A lone tryptophan lies on the β-sheet of the bacterial cold shock-like protein CspA, beside a cluster of exposed phenylalanines. This aromatic face, bordered by loops carrying lysines and aspartates, is the target site for a series of nanobody variants. All structures and changes in binding described here come from calculation, not from measurement.

Target sequence: MSNQREFGIVKWFNNDKGFGFISPEAGGKDLFAHYSEISGSGHRSLEENQRVSYIAAAGQKGPQATAIEVA

Starting nanobody, the first running best: QLQLVESGGGLVQPGGSLRLSCEASGFTFGFTITGWYRQAPGKQRELVAFIMDDGSTGYADSVKGRFTISRDNAKNTVYLQMNSLRPEDTAIYYCAKDVITYVGRSWIVTEYWGKGTPVTVSS

The predicted pose of the binder on its target:
């Protein structure tokens, strides 16, 4: 269940600090996104309103996006 | 409130080493990401290295293999060991801590910066 890929829109991402938040297309809680979770090499940045896919996780620190891919 | 104080900067010859320290004082809730940043005159500020509460770290490509970020939780201090320094490492180095909390179904991010510590690498 939590292993399904979902789609979301980057709400904002601070490229200097390497983190931001993703809004799920299906609605619900924003997810924390860190650049270390961006799959695929080399592309360690995200832009506001960019569509991405990810696997949602209920982490100890709150909802987070893992295995993030630019859609 | 959290205060960050950097130290350890200075003048060093190419090939030399410096260890920067970022001591935090005060109180926060949430998980944290601590980063070292640098800004040379006329250039954009860039992330050099980060360390997260779970111990994971990362580095800018330009410093991999030469710089090491580490943490001493007992002293509430994050270090940047800079080895094999080059003139292009000359910059003001800043420590920043982002405190990230999920509360009330919302994310709250609070950012803290130190004043910076200058590093000059020159023969």
């Amino acid at each position: 269940m939590s292993n399904q890929r979902e789609f979301g829109i980057v709400k904002w991402f601070n490229n200097d600090k390497g983190f931001g938040f993703i809004s799920p297309e299906a609605g619900g809680k924003d997810l924390f996104a860190h650049y270390s979770e961006i799959s695929g090499s080399g592309h360690r940045s995200l832009e506001e309103n960019q569509r991405v896919s990810y696997i949602a996780a209920a982490g100890q620190k709150g909802p987070q996006a893992t295995a993030i891919e630019v859609a | 409130q959290l205060q960050l104080v950097e130290s350890g900067g200075g003048l060093v010859q190419p090939g030399g080493s410096l260890r920067l320290s970022c001591e935090a004082s005060g109180f926060t809730f949430g998980f944290t990401i601590t980063g070292w940043y640098r800004q040379a005159p006329g250039k954009q500020r860039e992330l050099v290295a980060f360390i997260m509460d779970d111990g994971s770290t990362g580095y800018a490509d330009s410093v991999k293999g030469r710089f090491t970020i580490s943490r001493d939780n007992a002293k509430n201090t994050v270090y940047l060991q800079m080895n094999s320094l080059r003139p292009e490492d000359t910059a003001i180095y800043y420590c920043a801590k982002d405190v990230i909390t999920y509360v009330g179904r919302s994310w709250i991010v609070t950012e803290y910066w130190g004043k910076g510590t200058p590093v000059t690498v020159s023969s």

## Trial 1: W107->K

Replacing the binder's CDR3 tryptophan, W107->K, is predicted to destabilize the complex severely. The indole lies against target F21, D30, F32, G62 and P63, and the residue hydrogen-bonds to the D30 backbone. The lysine variant cannot be placed reliably, probably because a flexible, charged chain is a poor substitute for a broad ring on this surface.

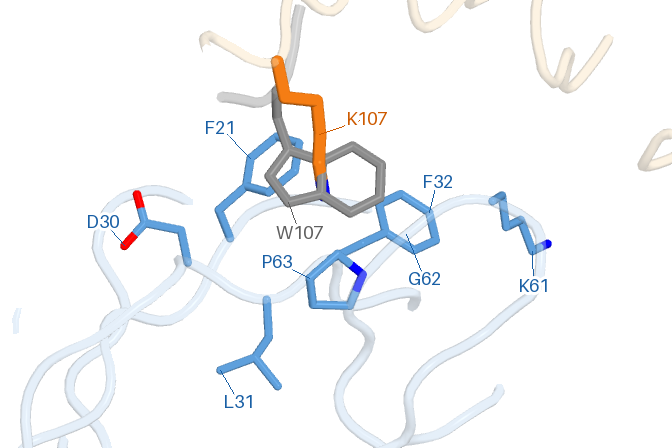
W107->K laid onto the earlier design's pose, with the old side chain gray, the new one orange and target residues, including F21, F32 and P63, blue. Dashes in these pictures mark polar contacts in a single prediction; the text follows the consensus of the predictions, so the two can differ.

## Trial 2: Y102->F

Y102->F in CDR3 leaves predicted stability about the same and is not kept. Phenylalanine preserves the contacts with target G62 and P63 and also reaches K29, while binder R105 and W107 gain hydrogen bonds to the target backbone. The tyrosine hydroxyl appears dispensable.

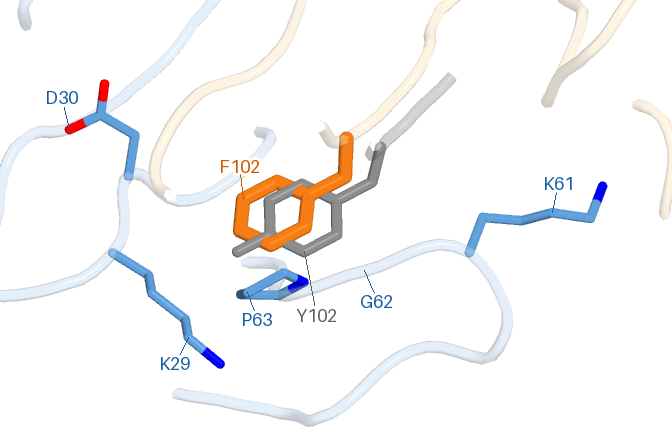
Y102->F beside target K29, G62 and P63.

## Trial 3: Y102->T

The calculation strongly disfavors Y102->T. No dependable binding pose emerges, so the new contacts are unknown. Threonine offers a hydroxyl without a ring, and is likely too short to cover target G62 and P63 as tyrosine and phenylalanine do.

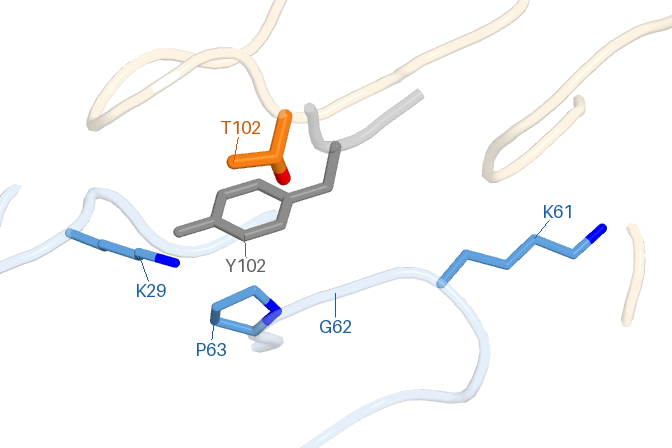
Y102->T near target K61, G62 and P63.

## Trial 4: Y102->P

Y102->P is predicted to destabilize the complex greatly. Again the binder's placement is uncertain. Proline may distort CDR3, but loss of the ring over target G62 and P63 would explain both this result and the threonine one.

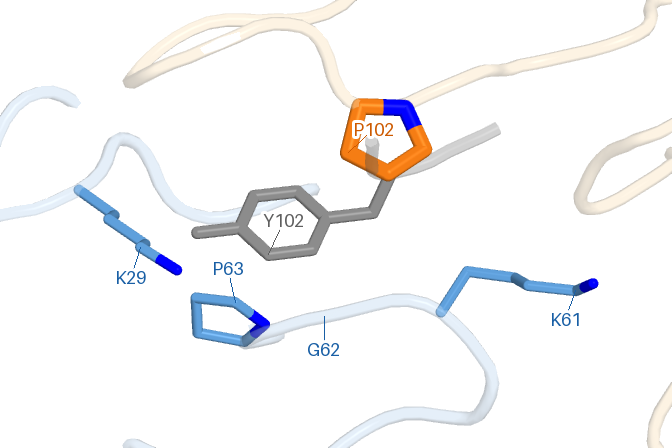
Y102->P with target K29, G62 and P63.

## Trial 5: W107->V

W107->V is disfavored by the calculation. Of the tryptophan's target partners, valine retains only F21, and the hydrogen bond to the D30 backbone disappears. Neighboring contacts shift too, with binder Y102 leaving target G62. Hydrophobic character alone seems insufficient without the area of a ring.

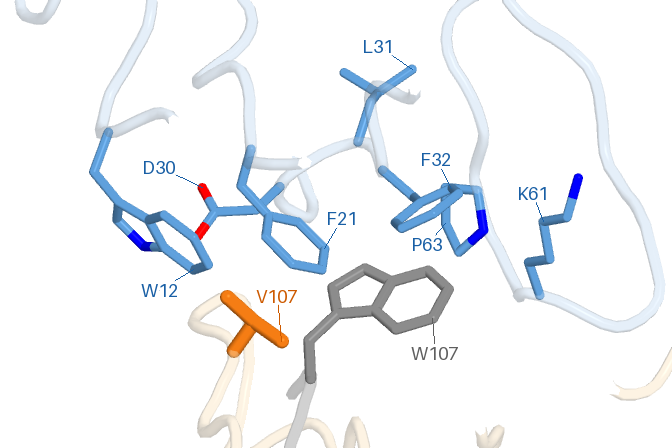
W107->V among target F21, D30, F32 and P63.

## Trial 6: F31->I

In CDR1, F31->I is predicted to stabilize the complex and enters the running best. Both side chains touch target F32 and K61, so the differences lie nearby. The backbone of binder G30 gains a hydrogen bond to target K61, and binder I100 reaches target F21, although framework Y37 loses target K17. The more compact isoleucine may let the loops settle closer.

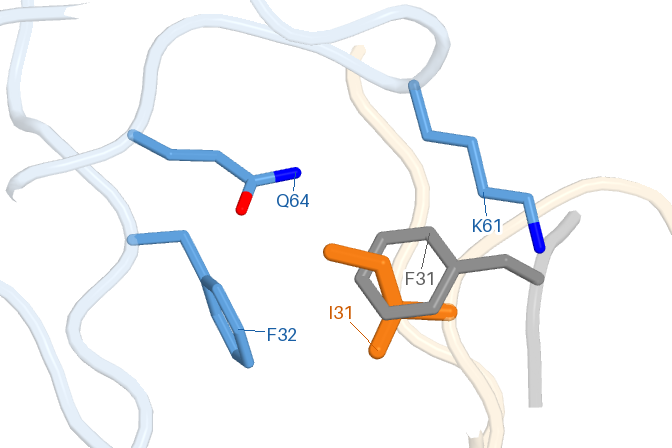
F31->I next to target F32 and K61.

## Trial 7: M52->L

The calculation is indifferent to M52->L in CDR2, and methionine stays. Leucine keeps the contact with target H34 and adds Y35. The two similarly sized, nonpolar side chains appear interchangeable here, despite the extra contact.

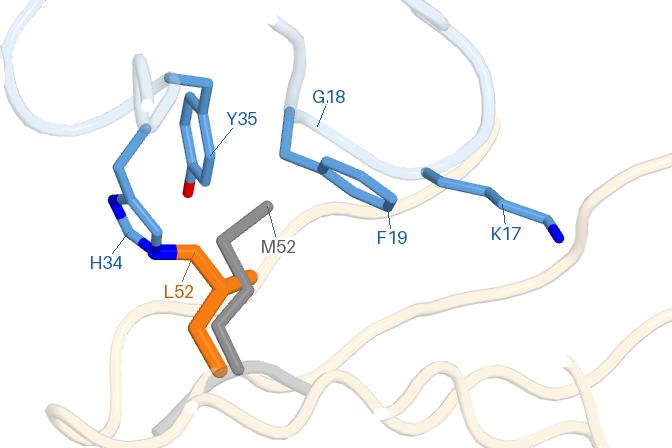
M52->L beside target H34 and Y35.

## Trial 8: G30->E, D53->E, Y102->F

Together, G30->E in CDR1, D53->E in CDR2 and Y102->F in CDR3 are predicted to destabilize the complex. Each position keeps its partners: binder E30 and E53 hold target K61 by a backbone hydrogen bond and a salt bridge, respectively, and F102 covers target K29, G62 and P63. Elsewhere some contacts form, while binder D98 and V109 lose target F19. That loss may matter, but no single replacement can be blamed.

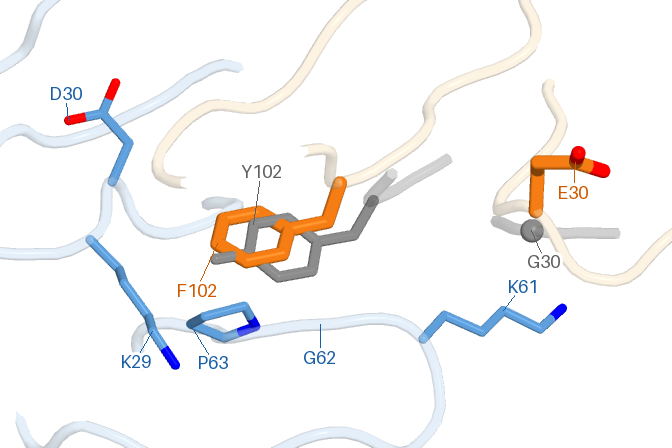
Y102->F and G30->E with target K29, K61, G62 and P63.

## Trial 9: I100->D

I100->D in CDR3 is heavily disfavored by the calculation. Isoleucine sits among target F19, F21 and F32, whereas the aspartate variant yields no trustworthy pose. Burying a carboxylate among these rings would probably strip it of water without supplying a compensating partner.

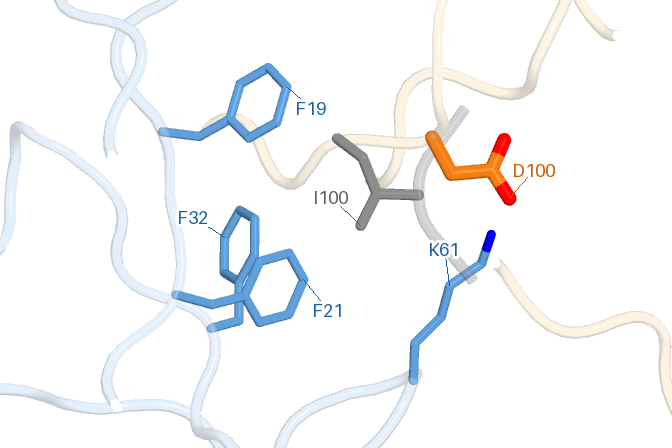
I100->D amid target F19, F21 and F32.

## Trial 10: I33->F

The calculation favors I33->F in CDR1, and the replacement is carried forward. Isoleucine touches only target F19, while phenylalanine spans F19 and K17. A ring plausibly suits both the aromatic neighbor and the lysine's long side chain. Binder W107 also gains a hydrogen bond to the target P63 backbone, though binder V109 loses target F19.

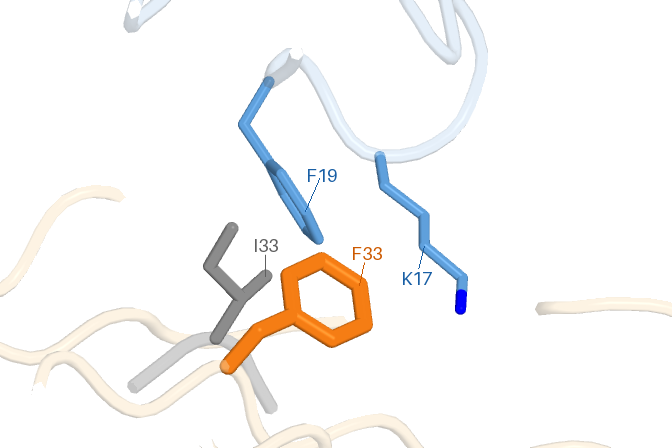
I33->F beside target K17 and F19.

## Trial 11: S56->H

With S56->H in CDR2, computed stability is essentially unchanged, so serine remains. A hydrogen bond to target H34 gives way to broader contact with H34, Y35 and S36. The gain in surface may simply offset the lost polar interaction.

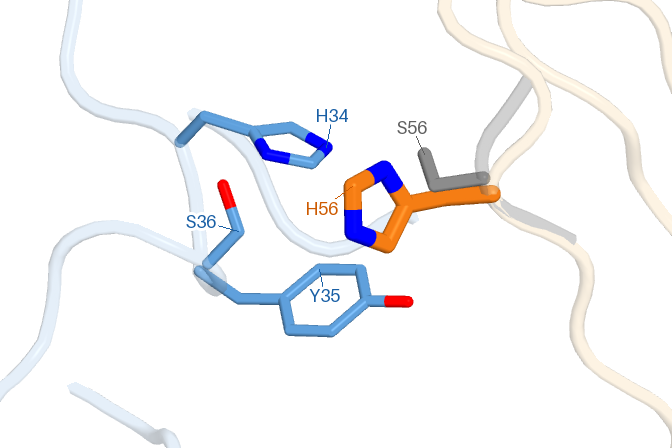
S56->H near target H34, Y35 and S36.

## Trial 12: F50->Y

F50->Y in CDR2 is neither favored nor disfavored by the calculation and is not retained. Phenylalanine rests against target Y35, while tyrosine only grazes D16, K17 and Y35. The loosened contact carries no evident cost, suggesting a peripheral role.

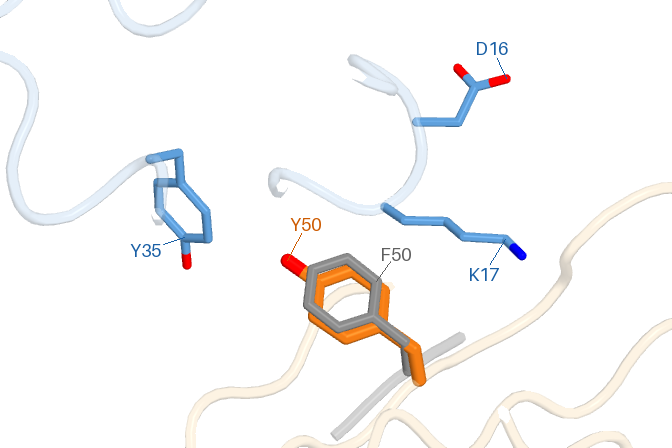
F50->Y with target D16, K17 and Y35.

## Trial 13: S56->G, W107->F, E111->Q

Combining S56->G in CDR2 with W107->F and E111->Q in CDR3 is predicted to be about neutral, leaving the running best in place. Glycine gives up the hydrogen bond to target H34, and glutamine the salt bridge to target K17. Binder F107 loses the tryptophan's hydrogen bonds but touches all the same target residues, plus L31. Set against lysine and valine, this suggests that the ring matters most, although a new backbone hydrogen bond between binder R105 and target D30 may compensate.

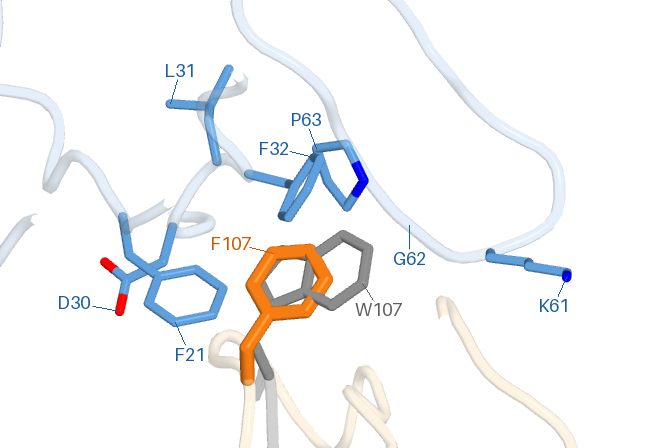
W107->F among target F21, L31, F32 and P63.

## Trial 14: F50->V, D98->T, Y102->A

F50->V in CDR2, with D98->T and Y102->A in CDR3, is predicted to destabilize the complex sharply. The variant has no reliable pose. It lacks the ring against target Y35, the charge paired with target K17 and the ring over target K29, G62 and P63. Earlier trials make Y102->A a likely contributor, but the effects are not separated.

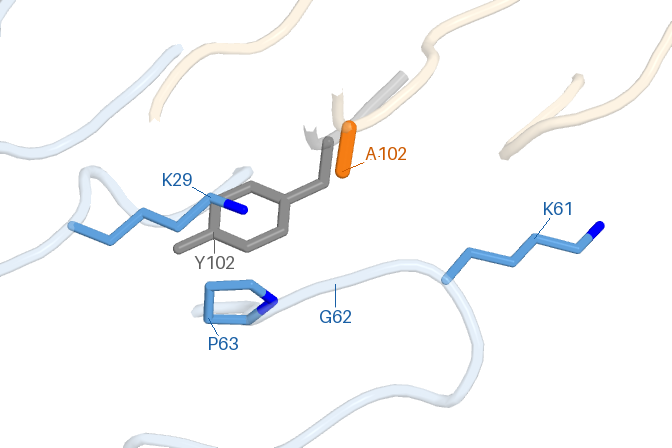
Y102->A near target K29, G62 and P63.

## Trial 15: D54->Y

D54->Y in CDR2 makes little difference to predicted stability and is not adopted. Aspartate only skims target H34 and S36, whereas tyrosine meets F32 and H34 and hydrogen-bonds to Q64. These richer contacts do not explain the flat result.

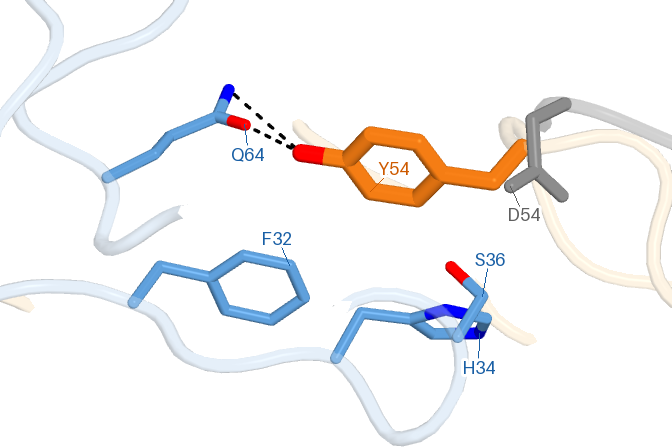
D54->Y beside target F32, H34 and Q64.

## Trial 16: F33->A

The calculation strongly disfavors F33->A in CDR1. Where the ring lies against target K17 and F19, the methyl group hardly reaches F19. The order of phenylalanine, then isoleucine, then alanine suggests a space that needs filling.

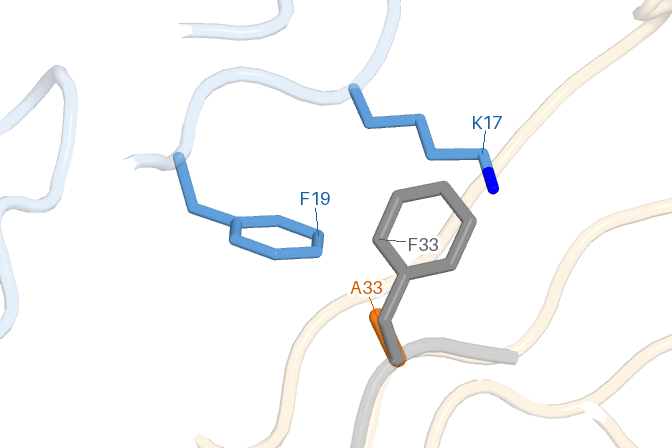
F33->A with target K17 and F19.

## Trial 17: F33->N, D54->Y, S56->I

As a set, F33->N in CDR1 with D54->Y and S56->I in CDR2 is predicted to destabilize the complex. Asparagine makes only glancing contact with target K17 and F19, as does tyrosine with H34 and Q64. Isoleucine trades the serine's hydrogen bond for contact with target H34, Y35 and S36. Loss of the binder's F33 ring is a plausible cause, though not isolated here.

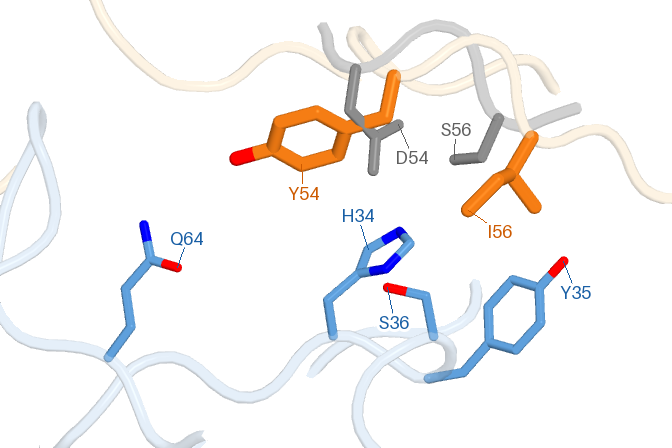
S56->I and D54->Y near target H34, Y35, S36 and Q64.

## Trial 18: M52->W, D53->G, D54->P

The adjacent CDR2 replacements M52->W, D53->G and D54->P are favored by the calculation, and all join the running best. Methionine touches only target H34. Tryptophan covers F19, F32 and H34, and hydrogen-bonds to H34 and the K17 backbone.

Neither glycine nor proline holds a steady target contact, so the salt bridge from binder D53 to target K61 is gone, and binder F33 also loses target F19. The indole may outweigh these losses while its neighbors reshape the loop, but the credit belongs to the group.

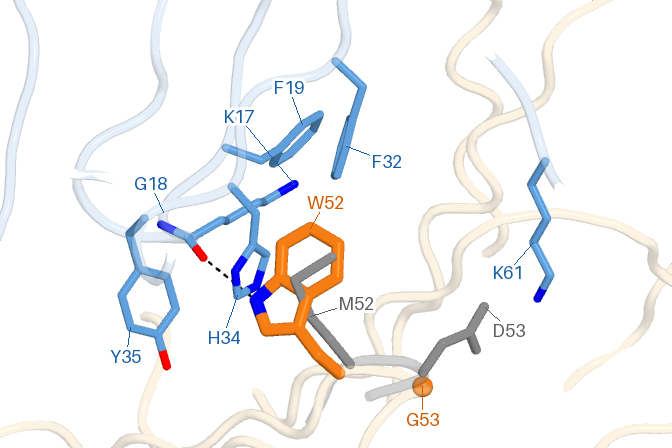
M52->W and D53->G with target K17, F19, F32, H34 and K61.

## Trial 19: I31->M

I31->M in CDR1 is predicted to destabilize the complex, so isoleucine stays. Methionine still meets target F32 and K61, but binder I100 loses target F21 and binder Y102 loses target K29. The I100 contact with F21 is also missing in the starting design, suggesting that a short, branched residue at binder position 31 helps seat CDR3.

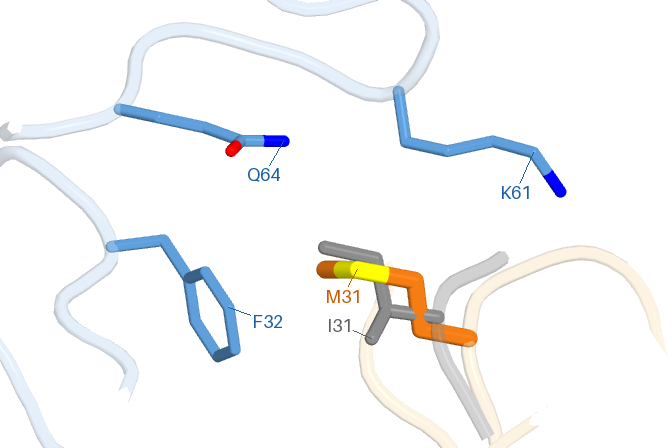
I31->M next to target F32 and K61.

## The overall best and what the predictions favor

The overall best is the design from trial 18, carrying F31->I, I33->F, M52->W, D53->G and D54->P. The calculation favors it by a large margin over the start, and its interface is modelled with confidence.

Final sequence: QLQLVESGGGLVQPGGSLRLSCEASGFTFGITFTGWYRQAPGKQRELVAFIWGPGSTGYADSVKGRFTISRDNAKNTVYLQMNSLRPEDTAIYYCAKDVITYVGRSWIVTEYWGKGTPVTVSS

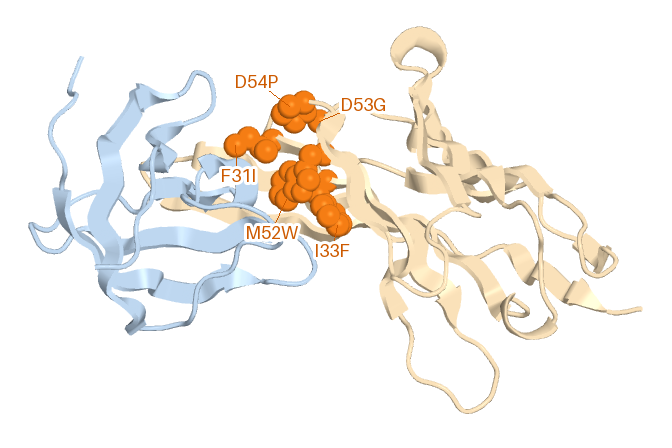
The whole final complex, with the target pale blue, the binder pale orange and side chains that differ from the start as orange spheres.

The predictions favor a binder that covers target F19, F21 and F32 with nonpolar side chains. CDR3 supplies much of this cover through aliphatic I100 and a broad ring at position 107, with V109 extending it to target W12. Binder position 102 calls for another ring, tyrosine or phenylalanine, against target G62 and P63.

In CDR1, the preferred residues are a compact isoleucine at position 31 and a bulky phenylalanine at 33. In CDR2, W52 is favored in the company of G53 and P54. Around this core, binder D98 and E111 pair with target K17, and the binder G30 backbone hydrogen-bonds to target K61, though not every polar contact appears essential. Binder positions 50, 54 and 56 tolerate the single replacements tried without a predicted gain.

The calculation argues against aspartate at binder position 100 or lysine at 107, and by inference against charge on the aromatic face. It also disfavors shrinking the rings at 33, 102 and 107 to small side chains, or placing a longer side chain at 31.